How does a small protein hold on to the edges of a β-sheet? Exposed strands offer backbone groups that can hydrogen-bond to a partner strand, while the side chains around them mix greasy and charged surfaces. That is the problem posed by this site on a C2 domain-containing protein from Cyperoideae.

Target sequence: MPGSFQLKFDVKVIKLAEFIEKGSDEKLFIRYYIPAFGDRRIQVDTKEIQSNKNVSWNECASFVCHVNSDQIEQLDSSRITFELRSKRTRQIFGGMTRSKLLAGGEILWKDVLESKGMQLEKWVKFSQKSGKLDGFKLPNLLVEMKAQVTRDAILHGKRRCGSDKVCDWAGSEVDMFSVETLID

Starting binder, a 63-residue minibinder: MIIIRLSDGTEITVTDNKIIIRLAPDDDSVSVVEERKDNVYEIEVYSVETGEVLQSVEVEVDD

Computed backbone of the complex, before any changes:
Amino acid sequence: MPGSFQLKFDVKVIKLAEFIEKGSDEKLFIRYYIPAFGDRRIQVDTKEIQSNKNVSWNECASFVCHVNSDQIEQLDSSRITFELRSKRTRQIFGGMTRSKLLAGGEILWKDVLESKGMQLEKWVKFSQKSGKLDGFKLPNLLVEMKAQVTRDAILHGKRRCGSDKVCDWAGSEVDMFSVETLID
Amino acid sequence: MIIIRLSDGTEITVTDNKIIIRLAPDDDSVSVVEERKDNVYEIEVYSVETGEVLQSVEVEVDD
């Protein structure tokens, strides 16, 4: 039988634990990375929220990855890295300022896969990357992950190309953006 | 193949040599695609009400 699988997972970035309010013009957001083909990665940023005592995002993204059995086995040693970043509160027309990395933390895939129902809600312990958040209180990030591994339906059924003429996109702007690459 | 679904219903499909974005703007959001640098694309979801970015994804495609 083929070793093709689908790894489906959700990442929900919920909120920060309370930490010392700075009263600055900086905004906070979370960046995390999902491995893609080769050494590439997918970077996901939450919205930017003014820094204060109650930083809450409640943002979810869902992923469906087509993987082989070796990639599933490699999950036990894999992790998702989360970064707490800040950005100055400025309105620069046509430009974006670079964000600063304040802290980092991670969730081990092994912990998600071994959780009941492959669903894990965890306070990610951040460690300082810049040394500017001294020992008053380390921020923690509440994250929920849910995962599912199933056999790839492509091996047992018809592929679904773009033949779905009645998408939920009917009557809205639906853009297909394809980046051409070398065929050879 | 990796399929990403954002909270507004936008769907991004990533393969080893292309990215396909299907925008599903609901009443409250609009998605925009911008090339940040060679082979790196950013998909941003904006609030129609406030004009602020609600979520963004950055994807690198094959050279």

All structures here are computed, and every shift in binding is a prediction that no measurement has confirmed.

At the start, the binder's first strand pairs with the target backbone at Ser62, Val64 and His66, and its sixth strand pairs at Gln43, Asp45 and Lys47. Each variant changes the binder and is compared with the working design, the best one so far.

What does p.Val57Tyr do in the sixth strand?

Prediction: Binding is reduced. Val57 rests against target Val44, whereas the tyrosine variant cannot be placed reliably on the target. A large phenolic ring may fit poorly where a compact valine sits, although no new contacts can be read to check this. The working design stays.

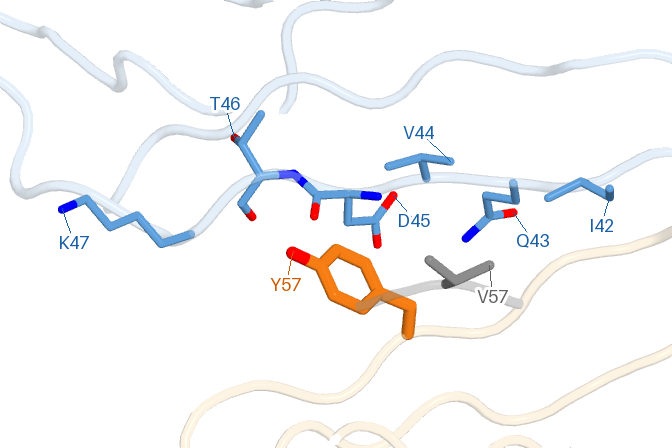
The p.Val57Tyr variant is laid onto the earlier pose near target Ile42 through Lys47, with the old side chain gray, the new one orange and target residues blue. Here and below, any dashes link polar atoms that lie close in one sampled model; the text counts only contacts that most of the models share.

How does the loop change p.Asp16Gln fare?

Prediction: The variant is a poorer predicted binder. Asp16 lies against target Phe37, and its backbone hydrogen-bonds to target Arg40. With glutamine, the docking becomes uncertain. Losing a negative charge near that arginine could matter, as could altering the loop's shape. Asp16 remains.

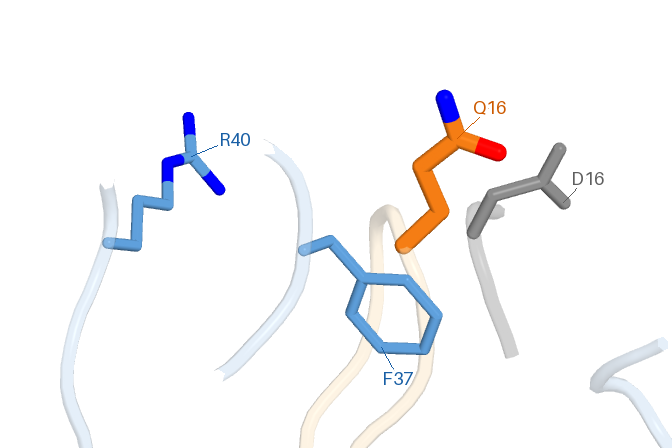
A close-up shows p.Asp16Gln with target Phe37 and Arg40.

What follows from p.Ser56Ile in the sixth strand?

Prediction: The change is computed to be unfavorable. Ser56 pairs through its backbone with target Asp45, and no dependable arrangement emerges with isoleucine. Isoleucine generally suits strands, but a purely hydrocarbon side chain may be a poor neighbor for the target's carboxylate. It is not kept.

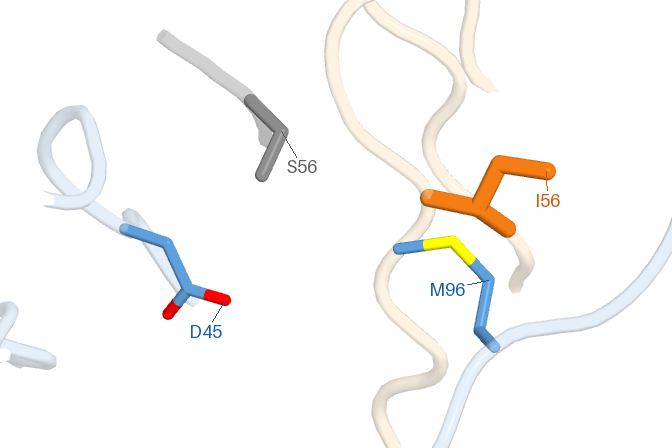
The p.Ser56Ile variant is laid onto the earlier pose beside target Asp45 and Met96.

And p.Arg5Gln, in the first strand?

Prediction: Binding is reduced, and the change is dropped. Arg5 makes a backbone hydrogen bond with target Ser62. Glutamine could in principle do the same, yet the modelled complex is unsettled. The contacts do not reveal what the arginine side chain contributes.

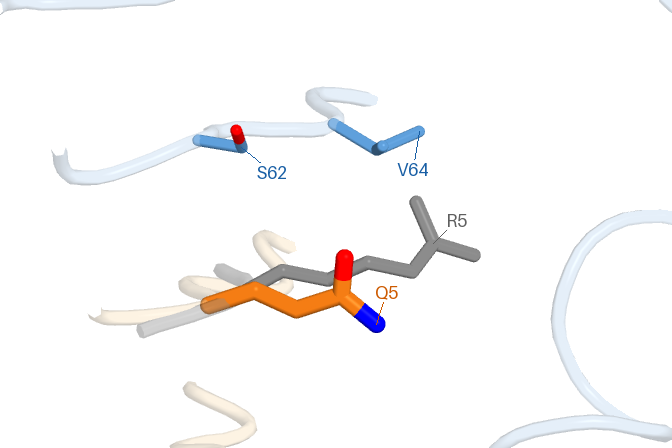
Target Ser62 and Val64 are drawn with p.Arg5Gln.

What is the effect of p.Thr15Val in a loop?

Prediction: This is a poorer predicted binder, so threonine stays. Thr15 only grazes target Phe37 and Arg40, and the valine variant has no well-defined placement. The two side chains are similar in shape, which suggests that the hydroxyl helps the loop, perhaps by keeping it solvated.

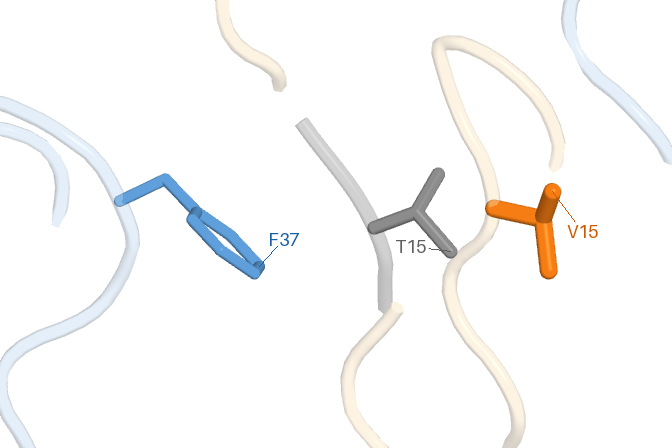
The p.Thr15Val variant is laid onto the earlier pose near target Phe37.

What happens with p.Ile2Leu in the first strand?

Prediction: The swap is computed to be unfavorable and is discarded. Ile2 nestles against target Ala36, Ile42 and Cys65, while leucine leaves the binder's position in doubt. Both are equally large and greasy, so the likely difference is shape: isoleucine branches next to the backbone, which suits strands and may suit this patch.

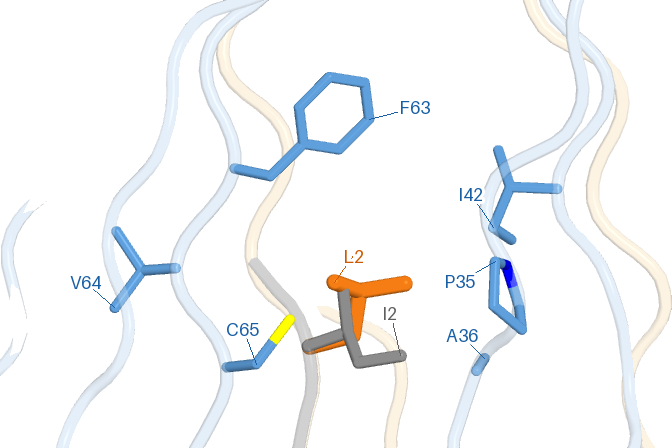
The p.Ile2Leu change appears among target Pro35, Ala36, Ile42, Phe63, Val64 and Cys65.

How does the sixth strand respond to p.Leu54Tyr?

Prediction: Binding is reduced. Leu54 pairs with the backbone of target Lys47, but the tyrosine variant yields no trustworthy complex. The ring might disturb that pairing, though a backbone contact says little about side-chain preference. Leucine is retained.

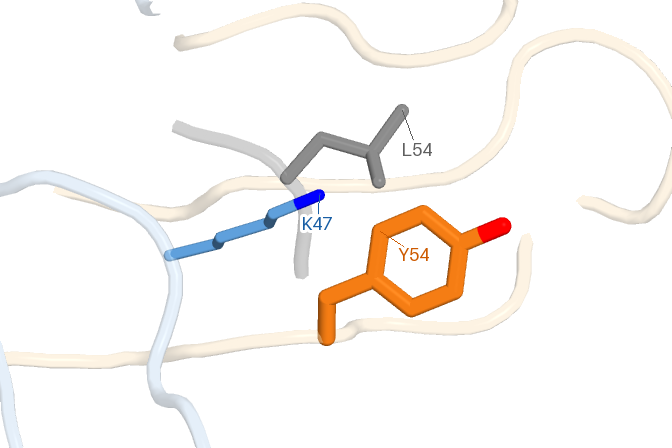
The p.Leu54Tyr variant is laid onto the earlier pose next to target Lys47.

What does p.Val33Asp do in the fourth strand?

Prediction: Binding is greatly improved, and this variant becomes the working design. Neither valine nor aspartate touches the target consistently, but the binder shifts. Its Ser7 gains a hydrogen bond to the backbone of target Cys60, its Val14 meets target Arg40, and its Glu60 pairs with the backbone of target Arg41. In exchange, binder Glu60 leaves Arg40 and binder Val59 leaves target Ile42.

Strand pairing thus extends, which may account for the gain. How the aspartate brings this about is not evident from the contacts.

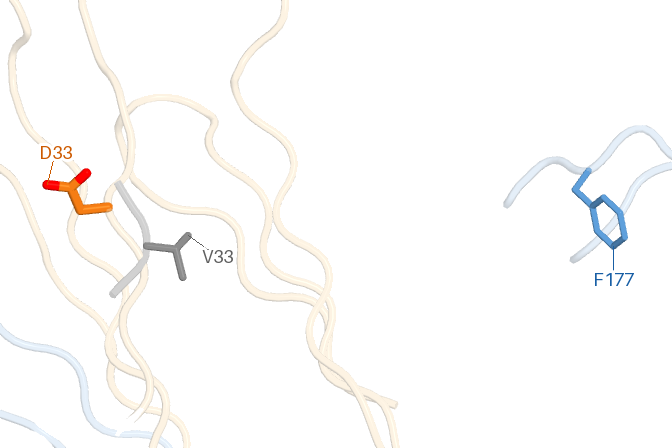
A close-up shows p.Val33Asp with target Phe177.

What comes of p.Val14Lys in the second strand?

Prediction: The variant is a much poorer predicted binder and is set aside. Val14 leans on target Arg40, and with lysine no convincing docking is found. A positive charge placed beside arginine plausibly repels it, and a strand-favoring hydrophobic side chain is lost too.

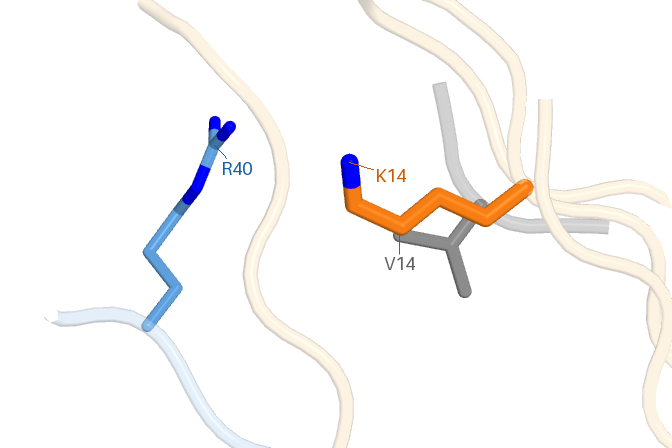
Target Arg40 is drawn with p.Val14Lys.

How does p.Ser56Thr fare in the sixth strand?

Prediction: Binding is improved, and the change is carried forward. Threonine keeps serine's backbone bond with target Asp45 and also packs against that residue. The binder moves, bringing its Gln55 against target Glu59. Threonine and isoleucine both branch near the backbone, so threonine's smaller size or its hydroxyl may explain their different outcomes, although isoleucine was tried in an earlier working design.

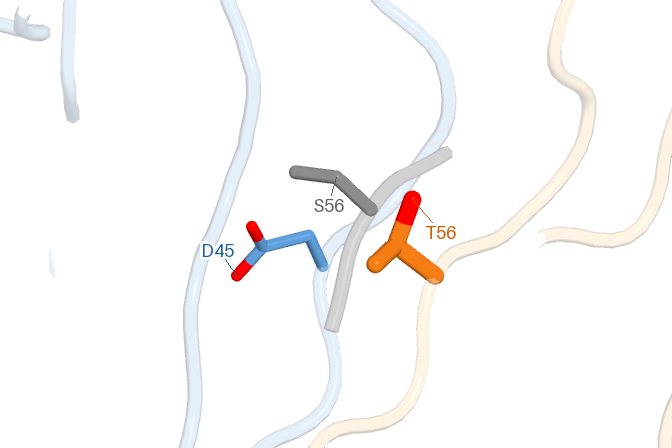
The p.Ser56Thr change is shown beside target Asp45.

What about p.Ile3Trp + p.Ile4Trp, together in the first strand?

Prediction: The pair is computed to be strongly unfavorable. Ile3 pairs with the backbone of target Val64, and Ile4 packs against target Ile42 and Phe63. With two tryptophans, the binder has no reliable seat. Crowding is a reasonable inference, but neither change can be blamed individually. Both isoleucines stay.

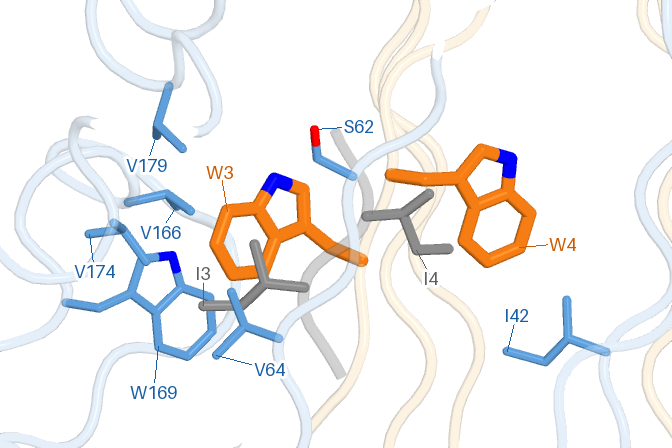
A close-up shows p.Ile3Trp + p.Ile4Trp with target Ile42, Ser62, Val64, Val166, Trp169, Val174 and Val179.

What results from p.Asp16Ser + p.Gln55Ala, in a loop and the sixth strand?

Prediction: Binding is reduced, and neither is adopted. Ser16 merely brushes target Arg40, losing the backbone hydrogen bond that Asp16 makes. Ala55 gives up glutamine's contact with target Glu59 and only skims target Asp45. The binder shifts and its Val57 meets target Val44, apparently too little compensation. Either shortened side chain, or both, could be responsible.

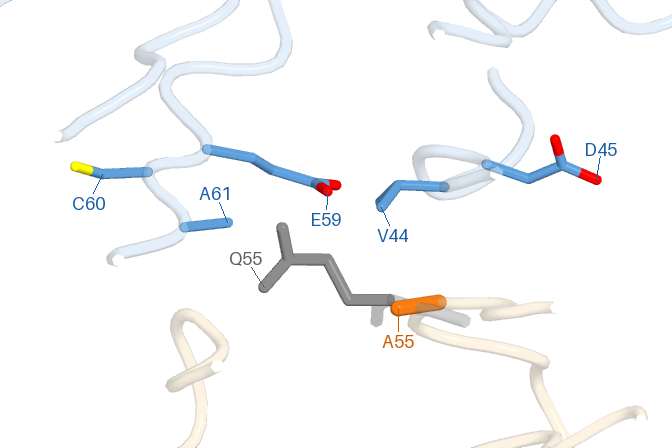
The p.Gln55Ala change is shown with target Val44, Asp45, Glu59, Cys60 and Ala61.

What do p.Tyr41Leu + p.Glu44Arg do in the fifth strand?

Prediction: The variant is a better predicted binder and becomes the working design. Neither position makes lasting contact with the target, before or after. As the binder adjusts, its Glu60 adds a hydrogen bond to the backbone of target Arg41, and its Gln55 leaves target Glu59. The smaller hydrophobic side chain and the reversed charge probably act indirectly, and their contributions cannot be separated.

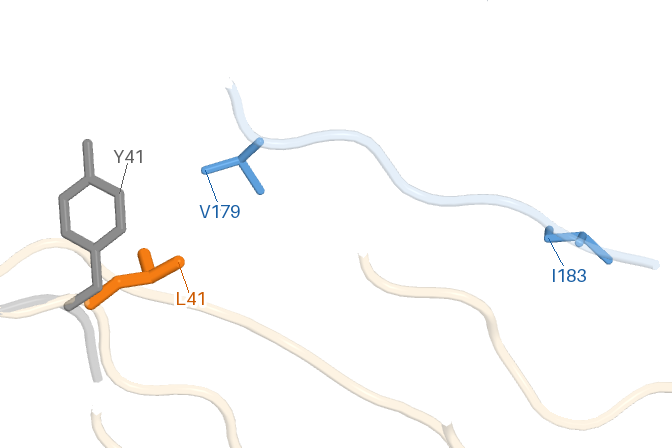
Target Val179 and Ile183 are drawn with p.Tyr41Leu.

How does the first strand take p.Leu6Phe?

Prediction: The change is computed to be unfavorable. Leu6 hardly reaches target Cys60 and Ala61, whereas phenylalanine packs against target Val44 and Ala61. In the shifted complex, binder Thr56 packs against target Asp45, but binder Ser7 loses its hydrogen bonds to the backbone of target Cys60. The added packing seems not to repay the lost bonds, and leucine stays.

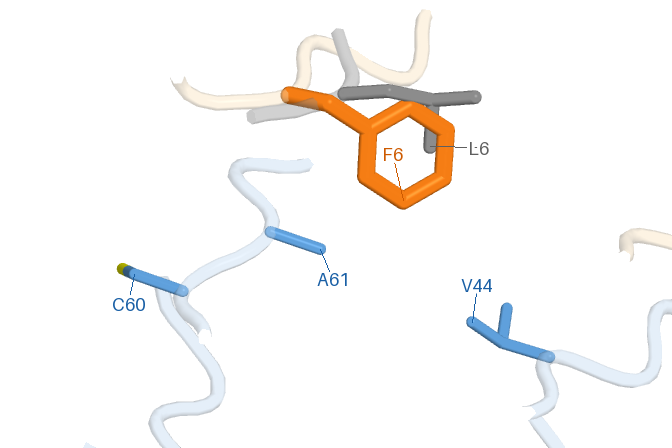
The p.Leu6Phe change appears with target Val44, Cys60 and Ala61.

What is the outcome of p.Ile21Tyr in the third strand?

Prediction: Binding is sharply reduced, so isoleucine remains. Neither residue has a steady contact with the target, though the binder's placement changes. The bulkier, partly polar ring may upset the binder's own packing, but the contacts offer no explanation.

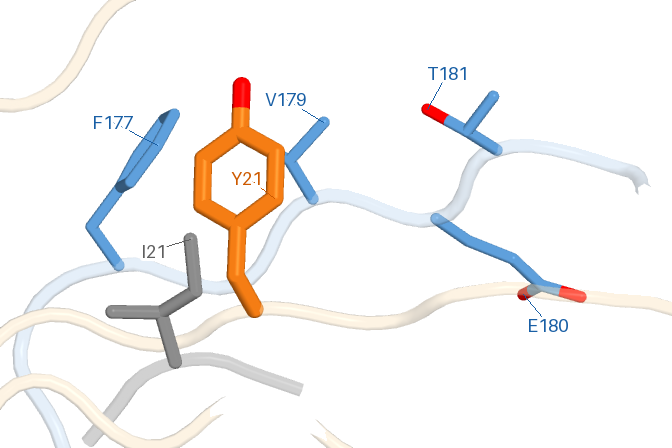
A close-up shows p.Ile21Tyr with target Phe177, Val179, Glu180 and Thr181.

What does p.Asp16Ala do in its loop?

Prediction: This is a poorer predicted binder and is not kept. The binder shifts, yet alanine preserves the backbone hydrogen bond to target Arg40, so that bond alone appears insufficient. Glutamine, serine (in a pair) and alanine all remove a negative charge near the arginine, consistent with a role for the carboxylate or for aspartate's loop geometry.

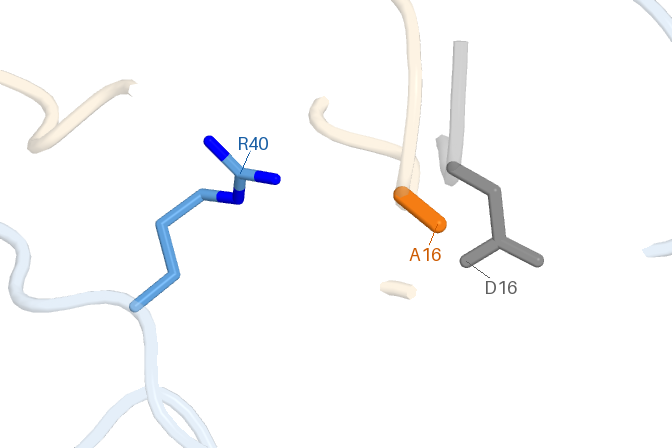
Target Arg40 is drawn with p.Asp16Ala.

How do p.Ser7Asn + p.Glu58Gln fare, in a loop and the sixth strand?

Prediction: Binding is essentially unchanged. Although the binder moves, Asn7 reproduces serine's hydrogen bonds to the backbone of target Cys60, and Gln58 pairs with and packs against target Gln43 as glutamate does. These polar replacements seem able to do the same jobs, at least together. The working design stays.

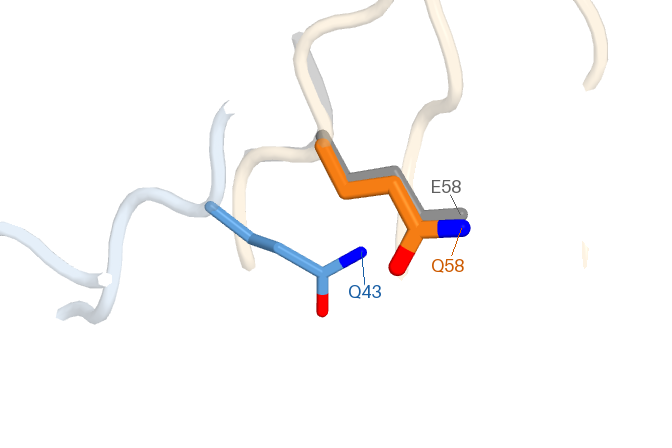
The p.Glu58Gln change is shown beside target Gln43.

What follows from the loop change p.Pro25Glu?

Prediction: Binding is about the same, and the change is not carried forward. The placement shifts, but neither proline nor glutamate engages the target steadily. This loop position apparently tolerates added charge and flexibility.

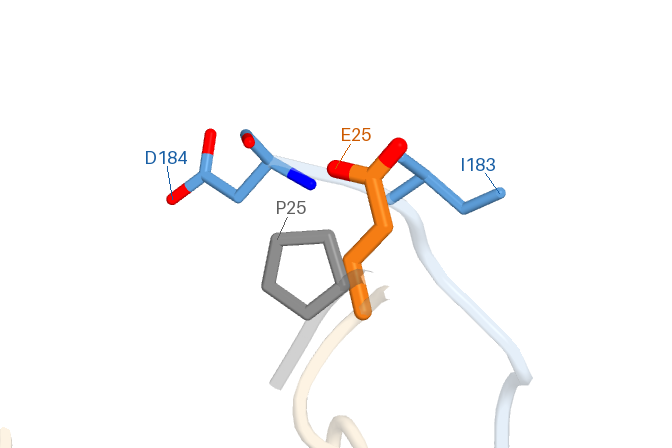
A close-up shows p.Pro25Glu with target Ile183 and Asp184.

The best design overall carries p.Val33Asp + p.Tyr41Leu + p.Glu44Arg + p.Ser56Thr. It is a far better predicted binder than the starting design, with a confidently modelled interface.

Final binder: MIIIRLSDGTEITVTDNKIIIRLAPDDDSVSVDEERKDNVLEIRVYSVETGEVLQTVEVEVDD

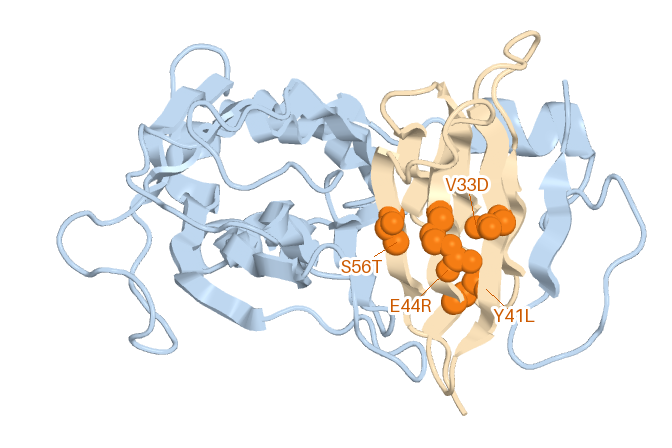
The whole final complex has the target in pale blue, the binder in pale orange and the side chains that differ from the start as orange spheres.

What, then, does this target want? The predictions favor backbone pairing along two strands. Binder Met1, Ile3, Arg5 and Ser7 pair with target His66, Val64, Ser62 and Cys60, while binder Leu54, Thr56, Glu58 and Glu60 pair with target Lys47, Asp45, Gln43 and Arg41.

Around that framework, they favor branched hydrophobic side chains: binder Ile2 and Ile4 against the target patch of Ala36, Ile42, Phe63 and Cys65, with binder Ile20 resting on target Leu182. Threonine suits binder position 56, and positions 7 and 58 accept similar polar residues. Near target Arg40, the favored design keeps Asp16 and forms a salt bridge through its Asp62. Away from direct contact, it carries Asp33 and the Leu41 and Arg44 pair.

The predictions disfavor lysine at binder position 14, neutral replacements for Asp16, and the replacements tried at positions 2, 5 and 15. They also disfavor new aromatic bulk at positions 6, 21, 54 and 57, or at 3 and 4 together, so extra packing is best sought where it leaves the strand pairing intact.